Designing a minibinder against a FliG C-terminal domain-containing protein

The target is a flagellar motor switch protein FliG C-terminal domain-containing protein from Piscirickettsiaceae.

Target sequence: MRGLVGSFSFSCCGIMHIGKRIACLWVKGCVMKVGIKKVHEDEWWVEAGCAIIRLNYFQVELLNIVLKQAVSLEEGGRYDLLKGFVQLSQKLKLLSDEDLQLLLRQIDDRDLGHLLRVLDDEVLKARILRNVGPLVAKQLKQDLEQDAPLDEEVVKRSIERIMRRAFELEGQGKIEFQTEVTEYI

Starting minibinder: QKSKLTAKKALEVAKEFEGSPLGGVLAVLLLQIRRAQHAEEEEEDEEEEEEAEELEEFAKEEFLRAAQ

Here is the predicted structure of the unmutated complex.
Amino acid sequence: MRGLVGSFSFSCCGIMHIGKRIACLWVKGCVMKVGIKKVHEDEWWVEAGCAIIRLNYFQVELLNIVLKQAVSLEEGGRYDLLKGFVQLSQKLKLLSDEDLQLLLRQIDDRDLGHLLRVLDDEVLKARILRNVGPLVAKQLKQDLEQDAPLDEEVVKRSIERIMRRAFELEGQGKIEFQTEVTEYI
Amino acid sequence: QKSKLTAKKALEVAKEFEGSPLGGVLAVLLLQIRRAQHAEEEEEDEEEEEEAEELEEFAKEEFLRAAQ
């Protein structure tokens, strides 16, 4: 919820209608005030001018990650959307083994396989494999040994289904993402 | 900061979400971030200005589509 709760922290909000479209507008502030607010459980509004776009919680979390990644791109770097989805999936590390088991038994084995193929975090991979049933773990390990082509769109959809289910369970109070201990500076 | 967000990078990122609500939202937010990062610049080259216009047009179209 960092950076997206209440008002947006970008600062470029301002008064409209100042001269030419780009150069005049940024000299005096933003042309359009952009705001994001949570209006209901699993419903956020992004307001820009007279228009409103509705986002669900997964979309808000992904938006935050993508914005940070886009701003951090080095000169000449290319944006890799799949890395954004993979980074979002790292939130699974914040679940206890008990909560992870509750989530994983509700996830399609094929989606788990797709996630495991793109994770770079060997500790998280091991936690997932140890928290599914022995037969499922064996099947997933065998699938990982295959050198099949990666369909990035399928993988992204799998990650979305996994994370949306996790957020749904959290909203119901059935699982809890633990907060890291060192949050002070 | 060493590098600033270019209109080309912003458009590349936003187009990854073309057709979803995030495409329009990203385009608008990245446009605002770019404007803030470039607020002190008096002139941009023609390629950057052309790409900024393309980003603005993409943002308008996608945001209006997503808003209904």

All structures and binding outcomes here come from computation, not from experiment.

Trial 1. Q: Does the binder with L29A and R35Y bind more poorly than the starting design, as my colleague thinks? A: The prediction agrees, so both are dropped. In helix 2, L29 reaches target F8, F10, L63 and L67, while alanine keeps only L67, probably leaving hydrophobic surface uncovered. Position 35 also changes partners, from target W26 to V31.

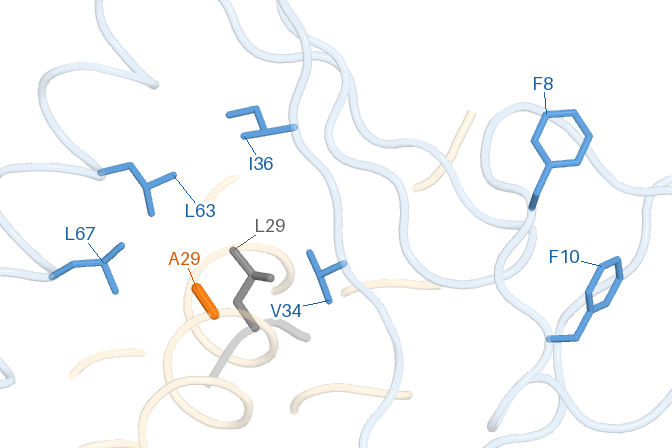
L29A near target F8, F10, L63 and L67, with the old side chain gray, the new one orange and target residues blue. Dashes in these pictures mark polar contacts in a single prediction; a bond that most other predictions lack is treated as absent in the text.

Trial 2. Q: What happens to affinity with V13T, Q32F and E40D? A: Predicted affinity holds about steady, and none is kept. F32 settles against target F10, V31, M32 and V34, where glutamine made only glancing contact. The more polar T13 loosens helix 1's hold on target A70 and Y79, so gain and loss may cancel. Loop position 40 has no lasting contact either way.

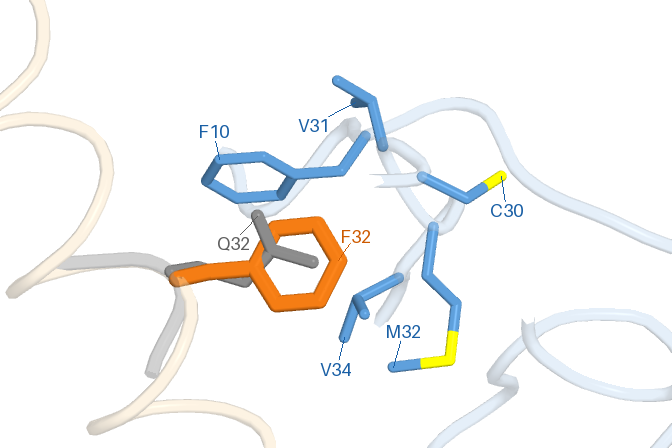
Q32F near target F10, V31, M32 and V34, with the old binder laid onto the new pose.

Trial 3. Q: Do L22S and A52Y improve the fit to the target? A: No, predicted binding is far worse, and the model cannot place the binder reliably. L22 in helix 2 lies against target L55, Q59, L62 and L63, a mostly greasy patch that small, polar serine would cover poorly. A52 has no steady contact, though tyrosine there could share the blame.

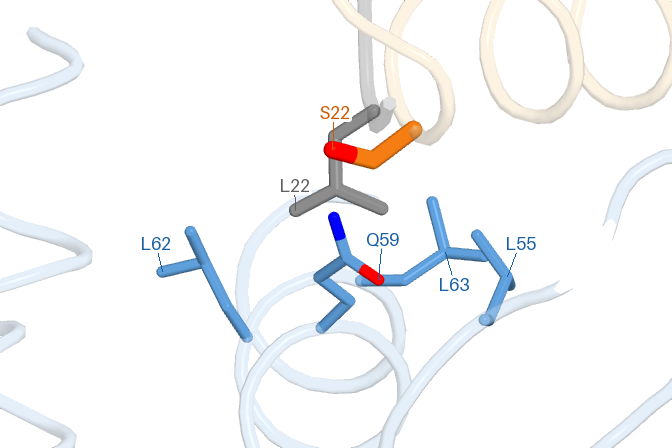
L22S near target L55, Q59, L62 and L63.

Trial 4. Q: Would L5Y and L30R be worth keeping? A: No, predicted binding declines sharply, leaving no dependable pose. L5, in a loop, only brushes target A70, whereas L30 rests on target L67. Putting a charge against that leucine is a plausible cause, but the two substitutions are not tested apart.

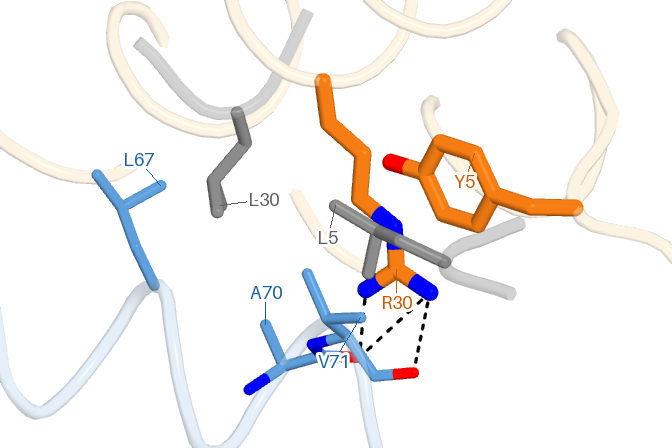
L30R and L5Y near target L67, A70 and V71.

Trial 5. Q: Would ordering the variant with P21V and L29F give me a better binder? A: Yes, by prediction, and it becomes the working design. F29 keeps target L63 and L67 and exchanges F8 and F10 for V34, I36 and V46. Its ring seems well suited to bridging the target's helix and neighboring sheet. Loop position 21 touches the target only lightly as either residue.

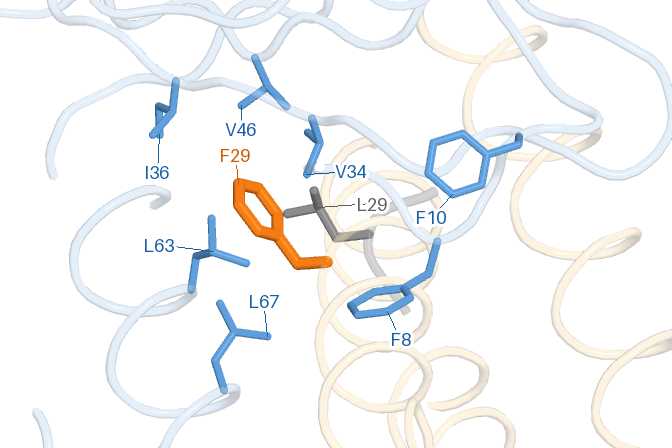
L29F among target F8, F10, V34, I36, V46, L63 and L67.

Trial 6. Q: How would you describe the impact of L26V and K60M? A: Positive, the prediction says, and both join the working design. Position 26 goes from touching target L63, V66 and L67 to V66 alone, while binder E16 gains target Y79 and binder L30 gains target A70. The smaller valine may let the helices settle closer. In helix 3, methionine keeps lysine's contact with target W26 without the charge, which may also help.

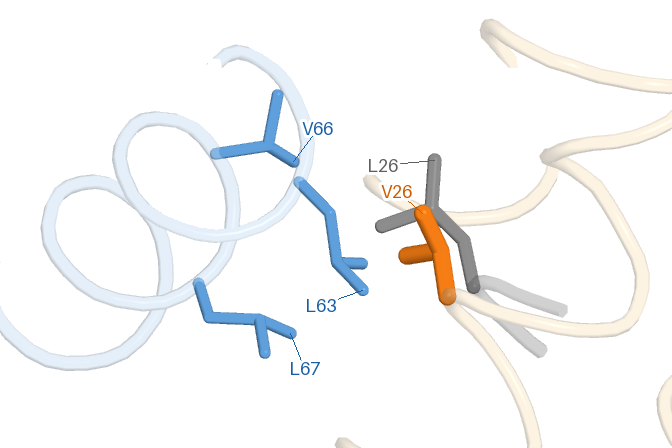
L26V near target L63, V66 and L67.

Trial 7. Q: My colleague expects the variant with L22I, V25R and L30H to match the working design. Do you? A: No, it is predicted to bind far worse, with no trustworthy pose. All three sites face hydrophobic surface: binder L22 meets target L55 and L62, V25 meets target V46, I53, L55 and L63, and L30 meets target L67 and A70. Burying arginine or histidine there is probably costly.

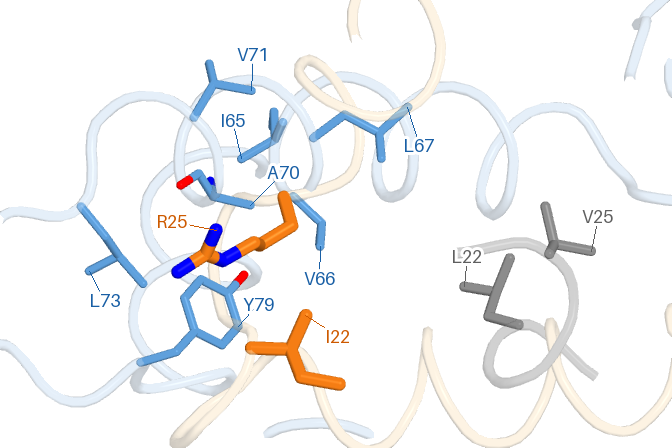
V25R and L22I near target V66, L67, A70 and Y79, with the variant laid onto the earlier design's pose.

Trial 8. Q: What do Q37M and E57D do to affinity? A: Predicted affinity barely moves, and the working design stays. The shorter D57 in helix 3 gives up packing against target K28 but preserves the salt bridge, which may be the part that matters. M37 loses only glutamine's faint touch on target V71.

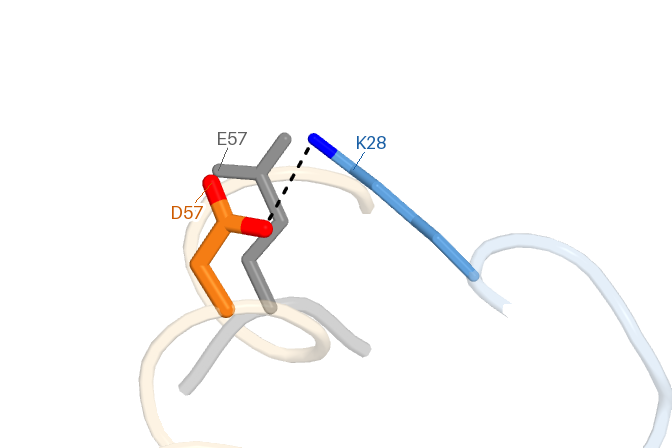
E57D beside target K28.

Trial 9. Q: Do V28A and F29L improve complementarity? A: No, modelled binding worsens. Leucine at 29 keeps target V34, L63 and L67 but misses I36 and V46, and A28 only grazes target V34, which valine contacts firmly. Together with trial 5, this suggests that the target's sheet rewards bulk from this part of helix 2.

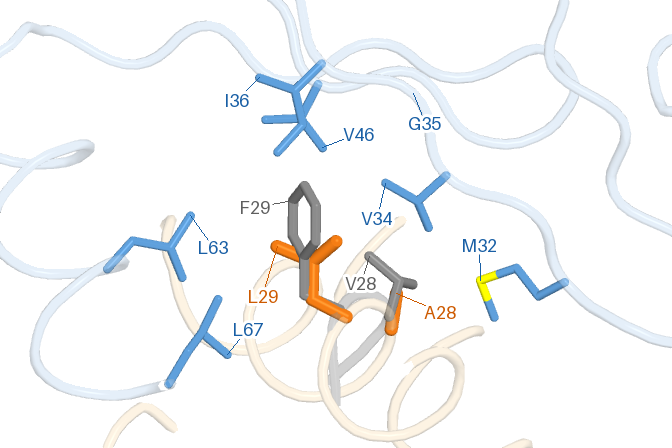
F29L and V28A near target V34, I36, V46, L63 and L67.

Trial 10. Q: If L22F and E57Q were adopted, would they be worth keeping? A: No, binding is expected to decline. F22 trades target L55 for L63 while holding Q59 and L62. Neutral Q57 loses both the salt bridge and the packing with target K28. Since aspartate is tolerated in trial 8, the missing charge is a reasonable suspect, as is the ring's altered fit.

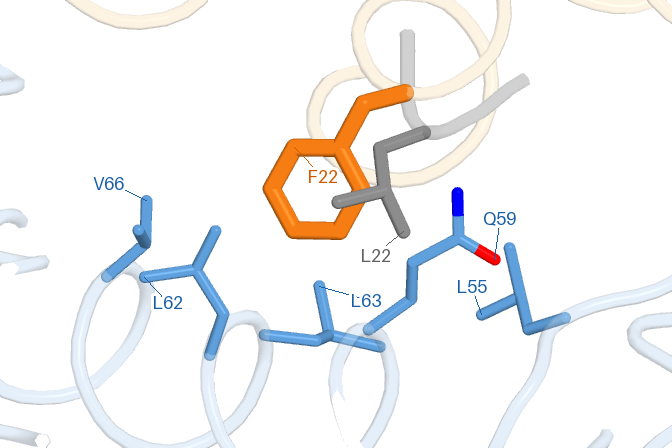
L22F near target L55, Q59, L62 and L63.

Trial 11. Q: Would ordering V28L, E51A and A52V together get me a better binder? A: Yes, a better predicted binder, and all three enter the working design. The longer L28 keeps target V34 and reaches W26, adding hydrophobic contact, though binder L22, V25 and F29 each give up some packing. Positions 51 and 52 in helix 3 make no steady contact before or after, so any contribution from them is probably indirect.

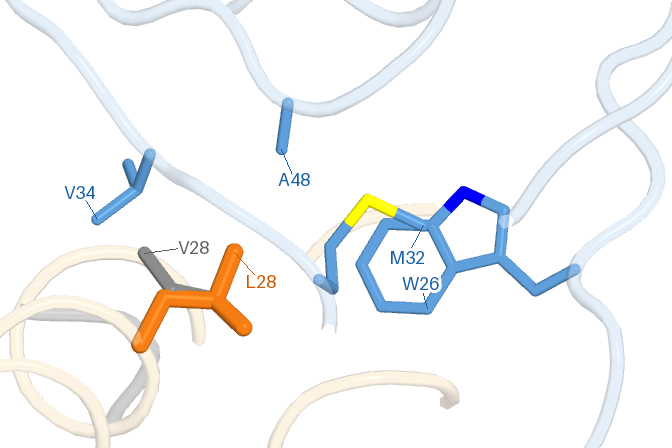
V28L near target W26, M32, V34 and A48.

Trial 12. Q: How would you rate the effect of Q32N and F63M on binding? A: Negative, according to the model. F63 in helix 3 covers target W26, V46, A48, A51 and I53, while the slimmer methionine holds only I53. Asparagine appears too short to keep Q32's hydrogen bond to the backbone of target V34. Binder R35 also loses its bond to the backbone of target M32.

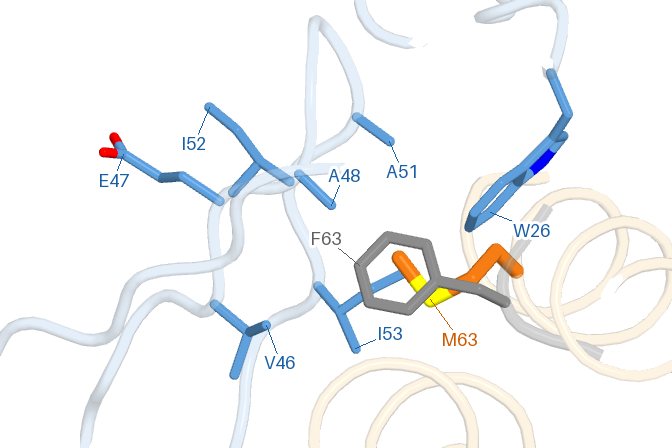
F63M near target W26, V46, A48, A51 and I53.

Trial 13. Q: Is my colleague right that F17Y, M60E and A66L weaken binding? A: Yes, and greatly, in the prediction. Y17 keeps target V66 and L81, adds L62 and hydrogen-bonds to Y79, while E60 and L66 retain target W26 and I53, respectively. These contacts do not explain so large a drop. The new charge against the tryptophan may hurt, and binder E12 and R35 both lose hydrogen bonds to the target's backbone.

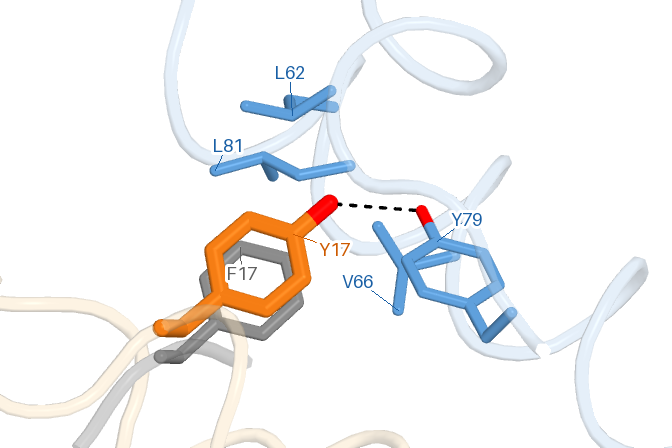
F17Y near target L62, V66, Y79 and L81.

Trial 14. Q: What happens to affinity when F63K and Q68H are introduced? A: Predicted affinity falls steeply, and the binder shifts. K63 touches target M32 and A48 but abandons W26, V46, A51 and I53, a nonpolar surface ill suited to a charge. Helix 1 also loses its hydrogen bonds to target G77 and Y79. H68, at the tail, gives up only slight contact, so the lysine is the likelier cause.

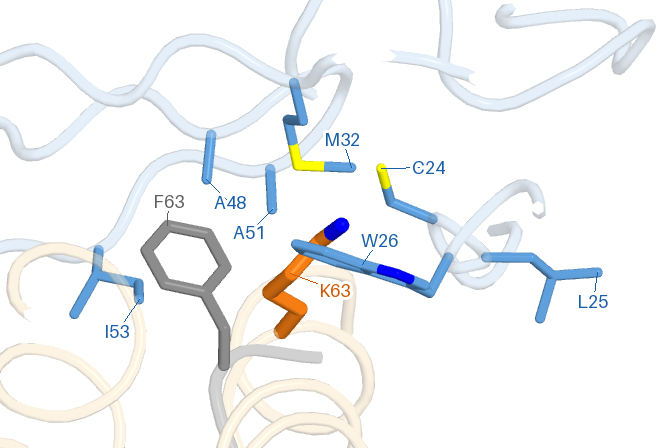
F63K near target W26, M32, A48, A51 and I53.

Trial 15. Q: Do E12L, E16Y and L64Y make the surfaces fit better? A: No, modelled binding is much worse, and the pose moves. E12 lies against target R78 and Y79 and hydrogen-bonds to the Y79 backbone, but leucine makes no steady contact. Y16 keeps target Y79 and L81 and gains a bond to that backbone, apparently too little to compensate. Y64 loses leucine's contacts with target C24 and W26.

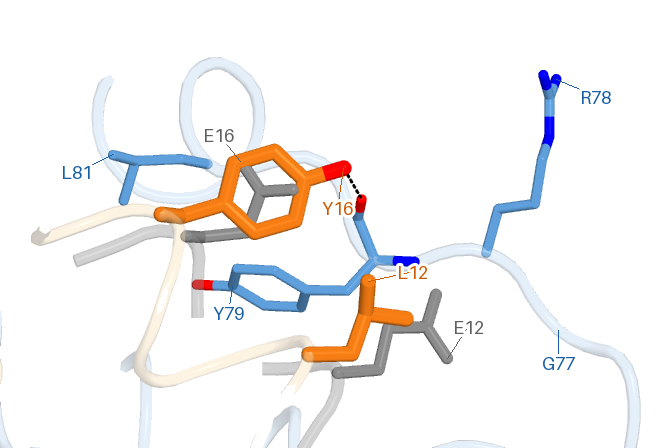
E16Y and E12L near target G77, R78, Y79 and L81.

Trial 16. Q: Are V13F and E16L worth adopting? A: No, predicted binding declines with them. F13 adds target V66 to A70 and Y79, but L16 keeps only Y79 and loses L81. Binder V26 comes off target V66, and binder E12 and R35 lose their bonds to the target's backbone. The larger ring may be crowding its neighbors.

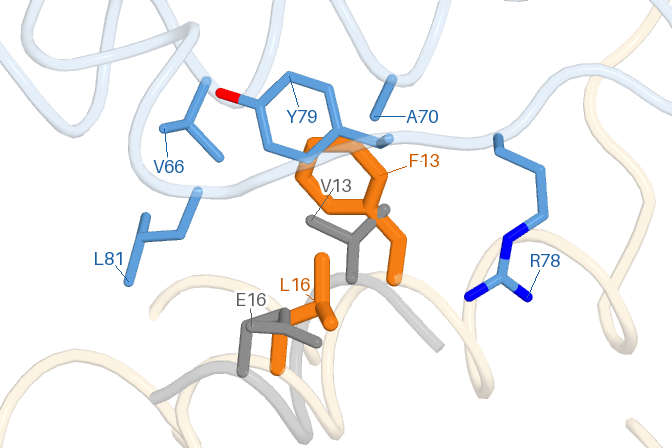
V13F and E16L near target V66, A70, Y79 and L81.

Trial 17. Q: Should I order the variant with E12D, E16K and Q32F for better binding? A: No, it is expected to bind worse. D12 keeps the bond to target Y79 but loses its packing on R78 and Y79, while K16 preserves glutamate's contacts. F32 gains target F10 at the cost of the bond to V34, and binder R35 lets go of target V31 and M32. Q32F is part of a neutral result in trial 2, when glutamine has no such bond to lose.

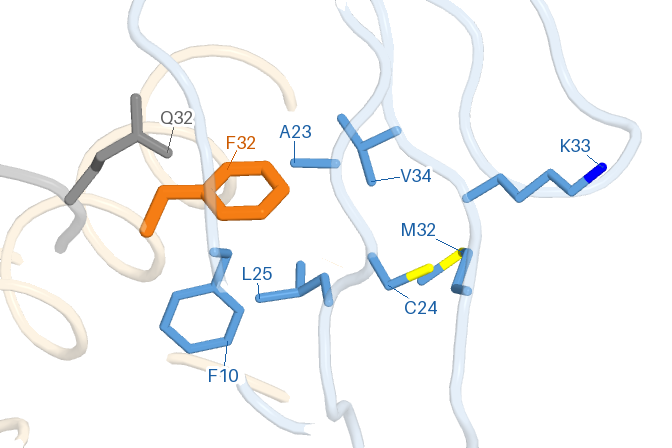
Q32F near target F10, M32, K33 and V34.

Trial 18. Q: How would you describe the effect of V25F and M60L? A: Strongly negative, by prediction. F25 keeps target V46, I53 and L63 and adds L55, but the binder shifts, and its E16, L22 and V26 each lose packing. The ring may be too big for this site. L60 also misses target W26, which methionine reaches.

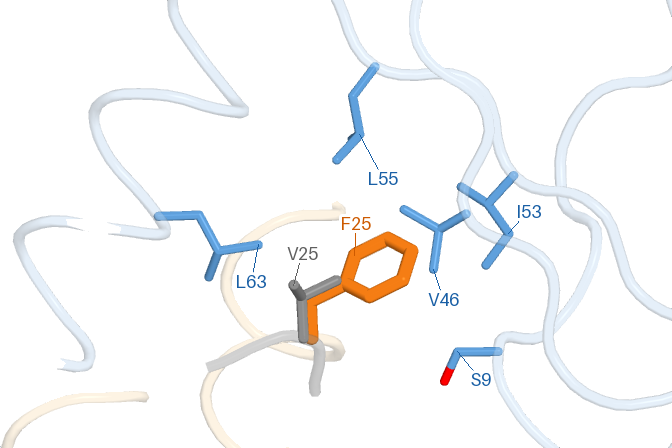
V25F near target V46, I53, L55 and L63.

The best design overall is the working design from trial 11, carrying P21V, L26V, V28L, L29F, E51A, A52V and K60M. It is predicted to bind far better than the start, with a confidently modelled interface.

Final sequence: QKSKLTAKKALEVAKEFEGSVLGGVVALFLLQIRRAQHAEEEEEDEEEEEAVEELEEFAMEEFLRAAQ

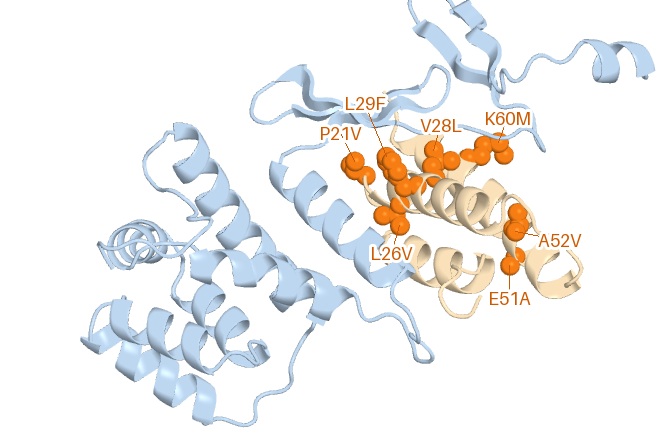
The final complex, with the target pale blue, the binder pale orange and side chains that differ from the start as orange spheres.

What does this target want? Because substitutions come in groups, individual preferences are inferences. The predictions favor a hydrophobic face on binder helix 2, sized to fit: leucine at 22, 28 and 30, compact valine at 25 and 26, and phenylalanine at 29, spanning target V34, I36, L63 and L67. In helix 3, they favor F63 across the target's sheet, M60 and L64 against target W26, and probably an acid at 57 for target K28.

In helix 1, they favor keeping V13, E16 and F17 on the patch formed by target V66, A70, Y79 and L81. Around the edges, binder K9, E12, Q32 and R35 supply hydrogen bonds to the backbone of target G77, Y79, V34 and M32, respectively.

The predictions argue against polar or charged side chains at binder positions 22, 25, 30 and 63, smaller ones at 28, 29 and 63, rings at 13 and 25, and trading backbone hydrogen bonds for extra bulk.